Q: Which surface of the target does this nanobody cover?

A: It covers a largely acidic patch of a UPF0033 domain-containing protein, where a helix runs beside a strand and the neighbouring loops. Nothing here is measured in a lab: structures and outcomes alike are computed predictions.

Q: The target is: MENESGEPDYDQELDTRGLYCPEPLFEVRNLSETLEVGDCFKVIADDPAAEEDLKRWAKRTETKLVEFQKDGEDLIFYFKKMK

The starting binder is: QVQLVESGGGLVQPGGSLRLSCVASGFSISNDYRYGMGWFRQAPGKEREGLSRIQSGRRGTTSYSDSVKGRFTISRDNAKNTVYLQMNSLKPEDTAVYYCARLLYLSRDGWAVDYWGQGTQVTVSS

Structure prediction before any mutation:
């Protein structure tokens, strides 16, 4: 479930830094639509609003938040598509 | 600027094999969910048809048309930004110009070609 660096494993990476609400959410929804159930994906954002937006989106869509990290201004999400 | 350059076409006998290459530049074939790569062909007097697709990401999900499933394999080398089409058990009806294409994600149900390569001729004859 983790890669060689100890980071959760993922099938896709999406960098939304420089985008502001609601744009990071739109990108995450579009990415999720291209994935299959069971796929994992990493999202990076630097808009503070994205933390609540993406966590709420994950709850609403029953997407598993495997891990969430803050690294300076960067917000890093690891999701798994469950449905 | 986006460029797709196919190579590896030629003349081959029925039952033979060829491997086509498509070198992409101006974008990453693997790092952006919006883009996938596909192989198409157009035989004389026929419409261009889709043969195979490979999505971005580490999984690189593939799909194939019924006409080539089991005989053709799409693959890629991300370090070289290159997509391949391995063609086995070739038949005269596989004679066509083969095109590499970049596919753009439009919606849940749709991908569209937004860039075509120039094509490479494959001729299968005895």
């Amino acid at each position: 479930m983790e890669n060689e660096s100890g980071e959760p494993d993922y099938d896709q990476e999406l960098d939304t830094r420089g985008l502001y609400c609601p744009e990071p959410l739109f990108e995450v929804r579009n990415l999720s639509e291209t994935l299959e159930v069971g796929d994992c994906f990493k999202v990076i954002a630097d808009d503070p609003a994205a933390e609540e937006d993406l966590k709420r989106w994950a709850k609403r869509t029953e997407t598993k938040l495997v891990e969430f990290q803050k690294d300076g201004e960067d917000l890093i999400f690891y999701f798994k598509k469950m449905k | 600027q986006v460029q797709l350059v196919e190579s590896g076409g030629g003349l081959v006998q029925p039952g033979g094999s060829l491997r086509l290459s498509c070198v992409a530049s101006g974008f990453s074939i693997s790092n952006d969910y919006r883009y996938g790569m596909g192989w198409f062909r157009q035989a004389p007097g026929k419409e261009r048809e889709g043969l195979s697709r490979i999505q971005s990401g580490r999984r690189g999900t593939t799909s194939y048309s019924d006409s080539v499933k089991g005989r053709f394999t799409i693959s890629r080398d991300n370090a070289k930004n290159t997509v391949y089409l391995q063609m086995n058990s070739l038949k005269p009806e596989d004679t066509a110009v083969y095109y590499c294409a970049r596919l753009l994600y439009l919606s849940r149900d749709g991908w569209a070609v937004d860039y075509w390569g120039q094509g490479t001729q494959v001729t299968v004859s005895s």

Each step is compared with the parent, the best design so far, and all substitutions are in the binder. In CDR2, R58 forms a salt bridge with target D9, and hydrogen-bonds to and lies against Y10 and D11. I only have budget for variants that improve binding. Does R58Y qualify?

A: It doesn't; predicted binding goes down. The variant has no reliable placement, but tyrosine probably suffers for lacking the charge that pairs with D9.

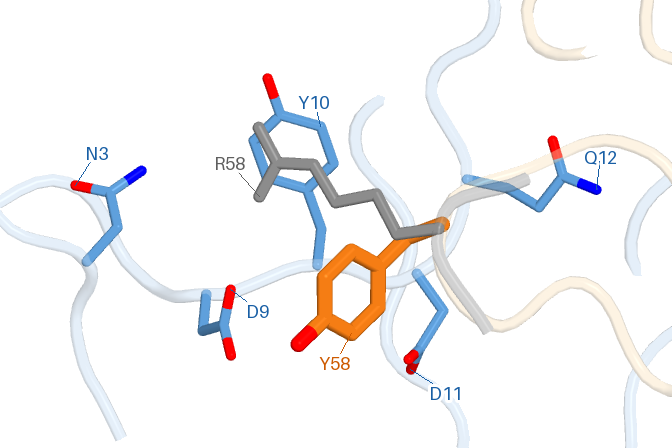
R58Y overlaid on the parent's pose near target D9, Y10 and D11, with the old side chain gray, the new one orange and target residues blue. Throughout, dashed lines are the polar contacts of just the one model drawn; the description keeps to bonds found in a majority of the models.

Q: Also in CDR2, G57 grazes target D11 and Q12, while R59 forms a salt bridge with target D39. Would you keep G57R/R59N or drop it?

A: Drop it; modelled binding suffers. Its contacts are uncertain, and either crowding at 57 or lost charge at 59 could be responsible.

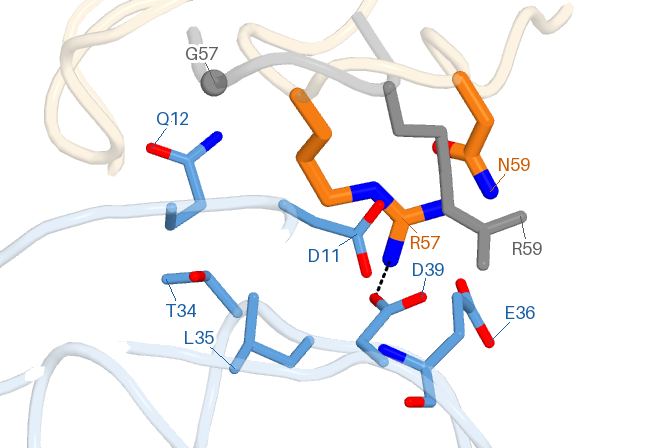
G57R/R59N with target D11, Q12 and D39.

Q: Y105, in CDR3, hydrogen-bonds to target E33 and rests on T34. Does G57L/Y105N, which also replaces that glycine, bind more tightly than the parent?

A: No; binding is predicted to be weaker. No dependable arrangement emerges, and the two substitutions can't be separated.

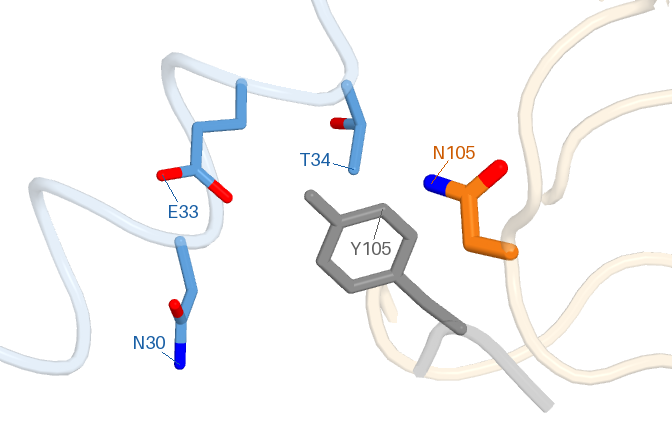
Y105N overlaid on the parent's pose near target N30, E33 and T34.

Q: R59Y/Y105L replaces the partner of target D39 and the tyrosine at target E33 and T34. Does it earn a place in my budget?

A: It doesn't; computed binding falls. Its position is unclear, though tyrosine can't form the salt bridge, nor leucine a side-chain hydrogen bond.

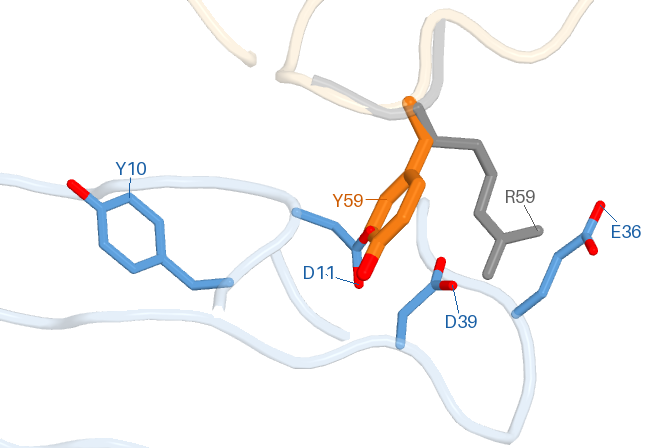
R59Y overlaid on the parent's pose near target D11 and D39.

Q: Y33, in CDR1, nestles against target L14, N30 and L31 and hydrogen-bonds to E27. Keep or drop Y33S/R59N, which also changes the arginine at target D39?

A: Drop it; expected binding suffers. Without a trustworthy structure, I can only suspect lost packing, lost charge or both.

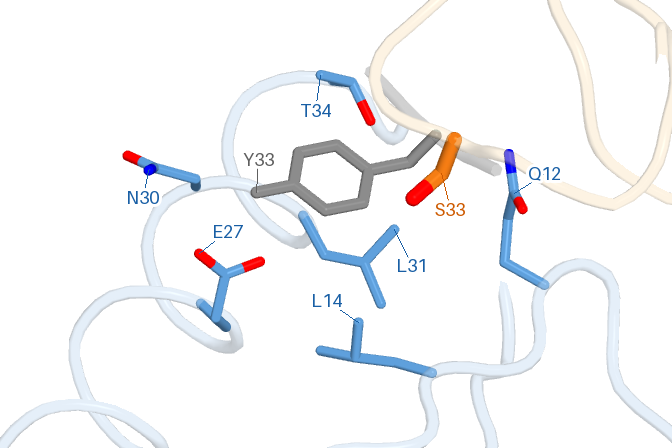
Y33S overlaid on the parent's pose near target L14, E27 and L31.

Q: R58H/Y105D alters the residues that meet target D9 to D11, and E33 and T34. Does it bind more tightly?

A: No; it is modelled as weaker, with no settled placement. Mostly neutral histidine may pair poorly with D9, and aspartate may repel E33.

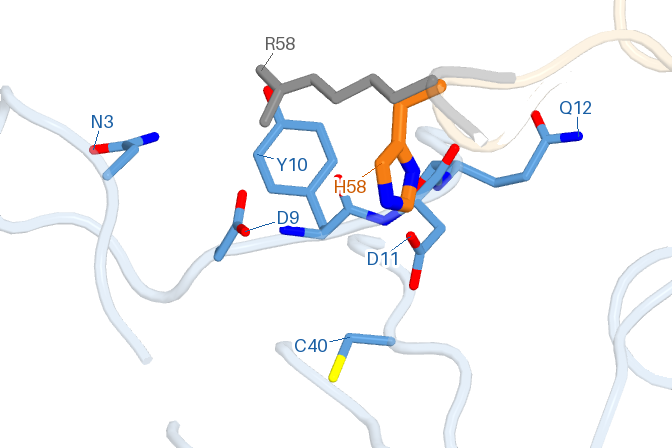
R58H overlaid on the parent's pose near target D9, Y10 and D11.

Q: Y33L changes only the tyrosine beside target L14, E27, N30 and L31. Does it qualify?

A: It doesn't; predicted binding drops. The new contacts are unresolved, but hydrophobicity alone seems not to replace the ring and its hydroxyl.

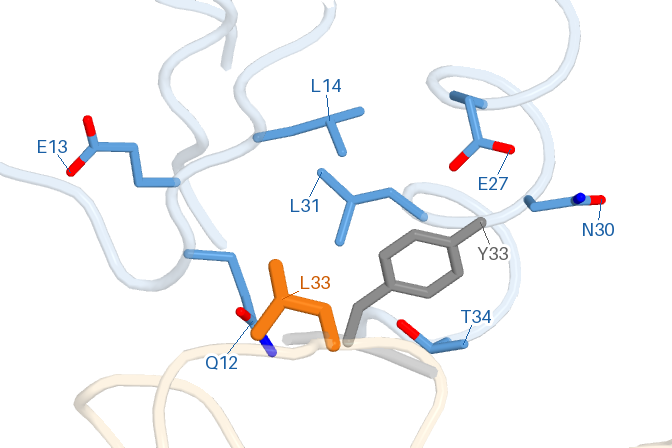
Y33L overlaid on the parent's pose near target L14, E27, N30 and L31.

Q: T61, in CDR2, only brushes target E36. Would you keep T61R?

A: Keep it; predicted binding improves greatly, and this becomes the parent. R61 forms salt bridges with target E36 and D39, probably because it has the reach and charge that threonine lacks. CDR3 contacts shift too: binder Y105 lets go, while R108 makes a backbone hydrogen bond with target E33 and lies against T34 and E36.

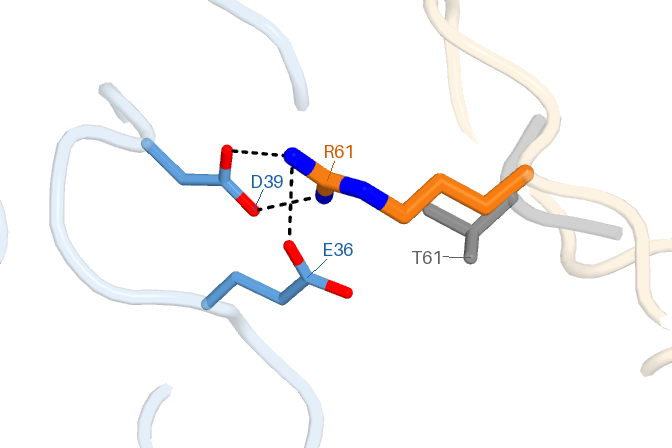
T61R with target E36 and D39.

Q: In this parent, binder R59 pairs with target D11 as well as D39, and Y33 still sits by target L14 and the helix. Does Y33K/R59S bind more tightly?

A: No; computed binding is far weaker, with no convincing placement. Lysine may fit poorly among leucines, and serine can't form salt bridges.

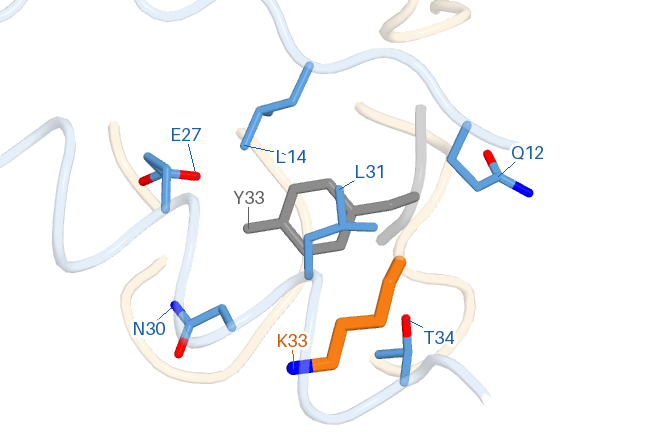
Y33K with target L14, E27, N30 and L31.

Q: R59Y/R108F replaces the arginine at target D11 and D39 and the one along E33, T34 and E36. Is it worth my budget?

A: It isn't; predicted binding falls sharply. The geometry is uncertain, but removing positive charges plausibly hurts against this acidic surface.

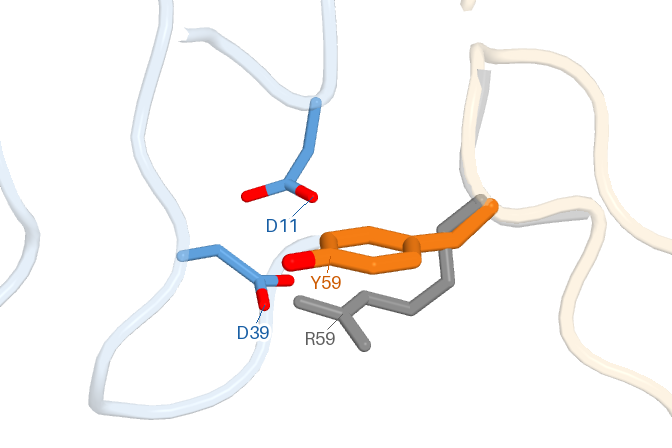
R59Y overlaid on the parent's pose near target D11 and D39.

Q: Binder R61 pairs with target E36 and D39, and S107, in CDR3, skims target E33 and T34. Keep or drop R61H/S107Y?

A: Drop it; modelled binding suffers badly. H61 touches both acids and hydrogen-bonds to D39, but the salt bridges vanish. Y107 lies against target R29 and E33, while binder R108 disengages and Y105 returns to target T34. Lost charge and the CDR3 shift may both contribute.

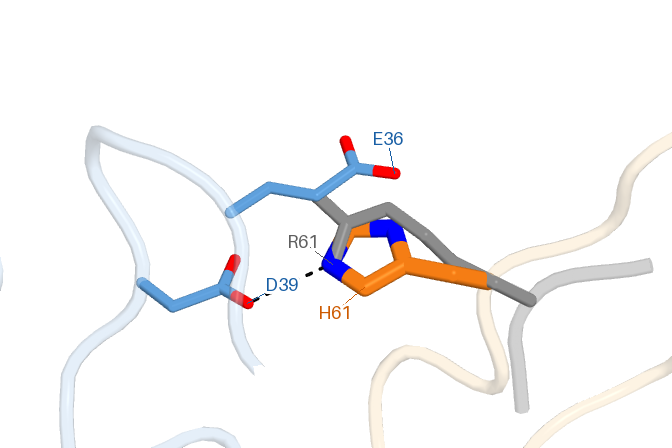
R61H with target E36 and D39.

Q: Does S107I, changing only that serine near target E33 and T34, bind more tightly than the parent?

A: No; expected binding is weaker. I107 meets target N30 and binder Y105 settles on target E33 and T34, but binder R108 loses its contacts. Bulk at 107 seems to favor a less useful loop arrangement.

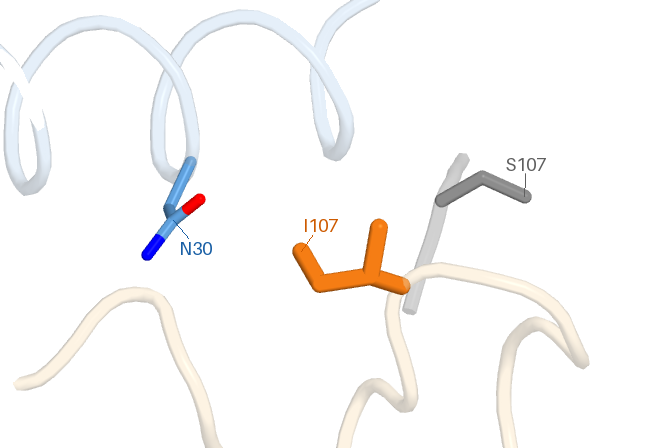
S107I near target N30, with the parent overlaid on the variant's pose.

Q: S56, in CDR2, hydrogen-bonds to target Q12 through both backbone and side chain. Does S56P qualify?

A: It doesn't; computed binding goes down. Proline keeps only the backbone bond. Binder Q55 loses its bond to target T34, and binder R108 leaves target E33 and T34 and nears the like-charged K81. The missing hydroxyl or a stiffer loop could explain it.

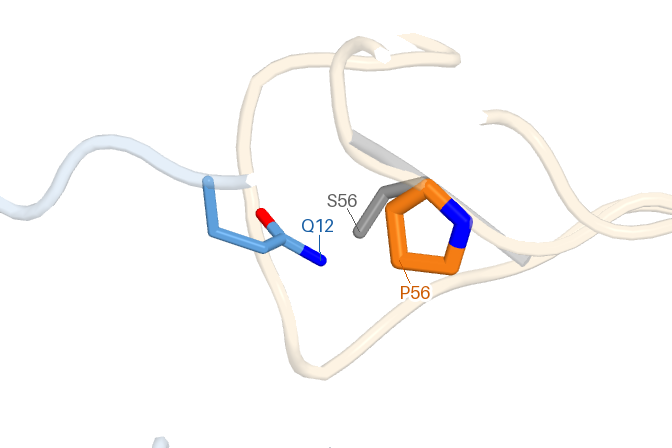
S56P with target Q12.

Q: Would you keep R59Y alone, replacing the arginine that bridges target D11 and D39?

A: Drop it; predicted binding suffers heavily. No reliable structure emerges, but this isolates position 59 and suggests that its charge matters.

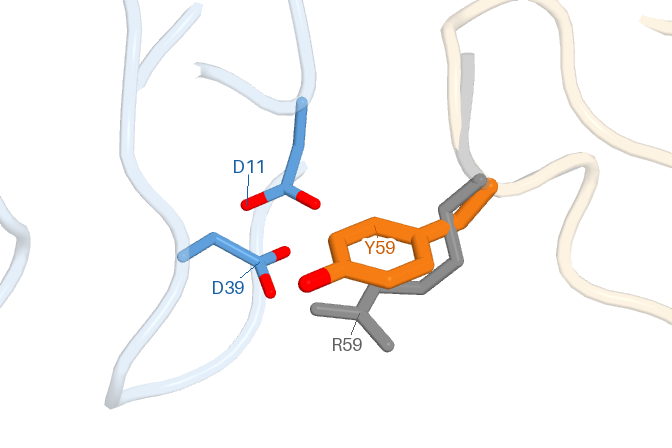
R59Y alone, overlaid on the parent's pose near target D11 and D39.

Q: Y33Q/R61G changes the ring against target L14 and L31 and the arginine at E36 and D39. Does it bind more tightly?

A: No; modelled binding is much weaker. The variant can't be placed with confidence; it presumably gives up both aromatic packing and charge pairing.

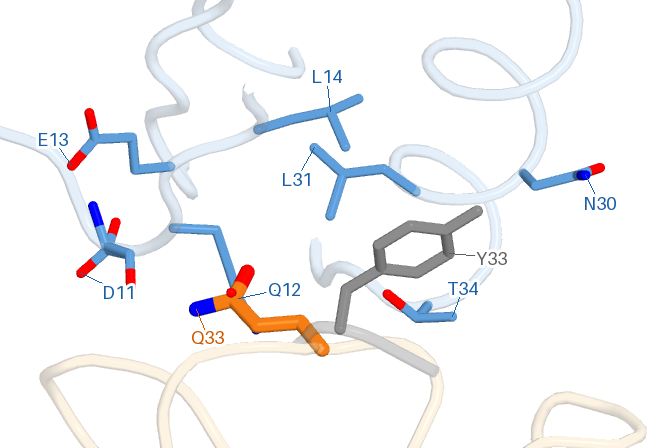
Y33Q overlaid on the parent's pose near target L14, N30 and L31.

Q: Q55, in CDR2, hydrogen-bonds to the backbone of target T34, and R59 bridges target D11 and D39. Does Q55K/R59K qualify?

A: It qualifies; predicted binding goes up, making it the parent. Both lysines preserve those contacts. Binder Y33 now touches target T34, and R108 moves from T34 to L35 and takes over the E36 salt bridge from binder R61. Added positive charge may help, but neither substitution can be credited alone.

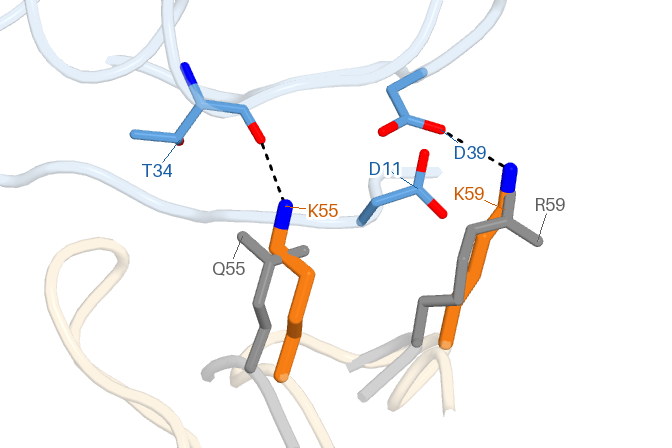
Q55K/R59K with target D11, T34 and D39.

Q: Binder R61 now leans on target E36 and pairs with D39, while S107 hardly reaches target E33 and T34. Keep or drop R61S/S107T?

A: Drop it; expected binding falls steeply. S61 makes no lasting contact, and T107 stays as peripheral as the serine. The lost salt bridge is the likelier cause, apparently outweighing any relief as binder D109 parts from the like-charged target E36.

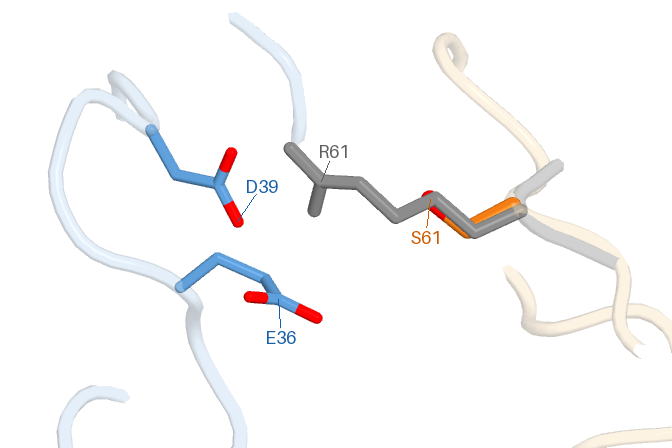
R61S with target E36 and D39.

Q: Which design is best overall?

A: The one carrying Q55K/R59K/T61R. It is predicted to bind far better than the start, with moderate confidence in its interface.

Its sequence is: QVQLVESGGGLVQPGGSLRLSCVASGFSISNDYRYGMGWFRQAPGKEREGLSRIKSGRKGRTSYSDSVKGRFTISRDNAKNTVYLQMNSLKPEDTAVYYCARLLYLSRDGWAVDYWGQGTQVTVSS

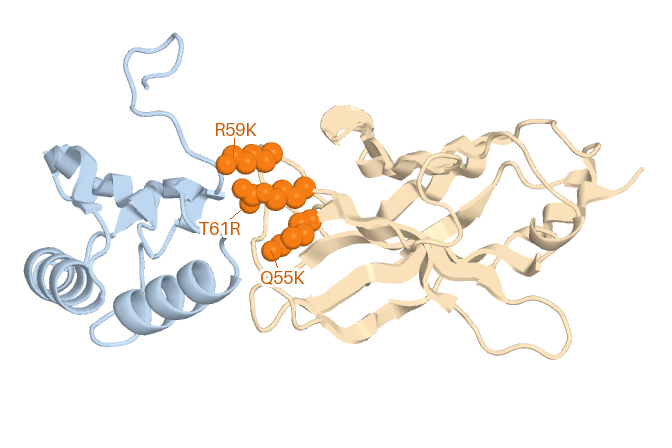
The whole final complex, target pale blue and binder pale orange, with the Q55K/R59K/T61R side chains as orange spheres.

Q: What does this target want from a binder?

A: The predictions favor long, positive side chains in CDR2: arginine at 58 for target D9, lysine or arginine at 59 for target D11 and D39, and arginine at 61 for target E36 and D39. They also favor tyrosine at 33 against target L14, L31 and E27, serine at 56 for target Q12, and a hydrogen-bond donor such as lysine at 55 for the backbone of target T34. Binder R108 adds contacts along target E33 to E36, though its own contribution is never isolated. They argue against removing charge at 58, 59 or 61, giving up the tyrosine at 33, putting proline at 56 or adding bulk at 107.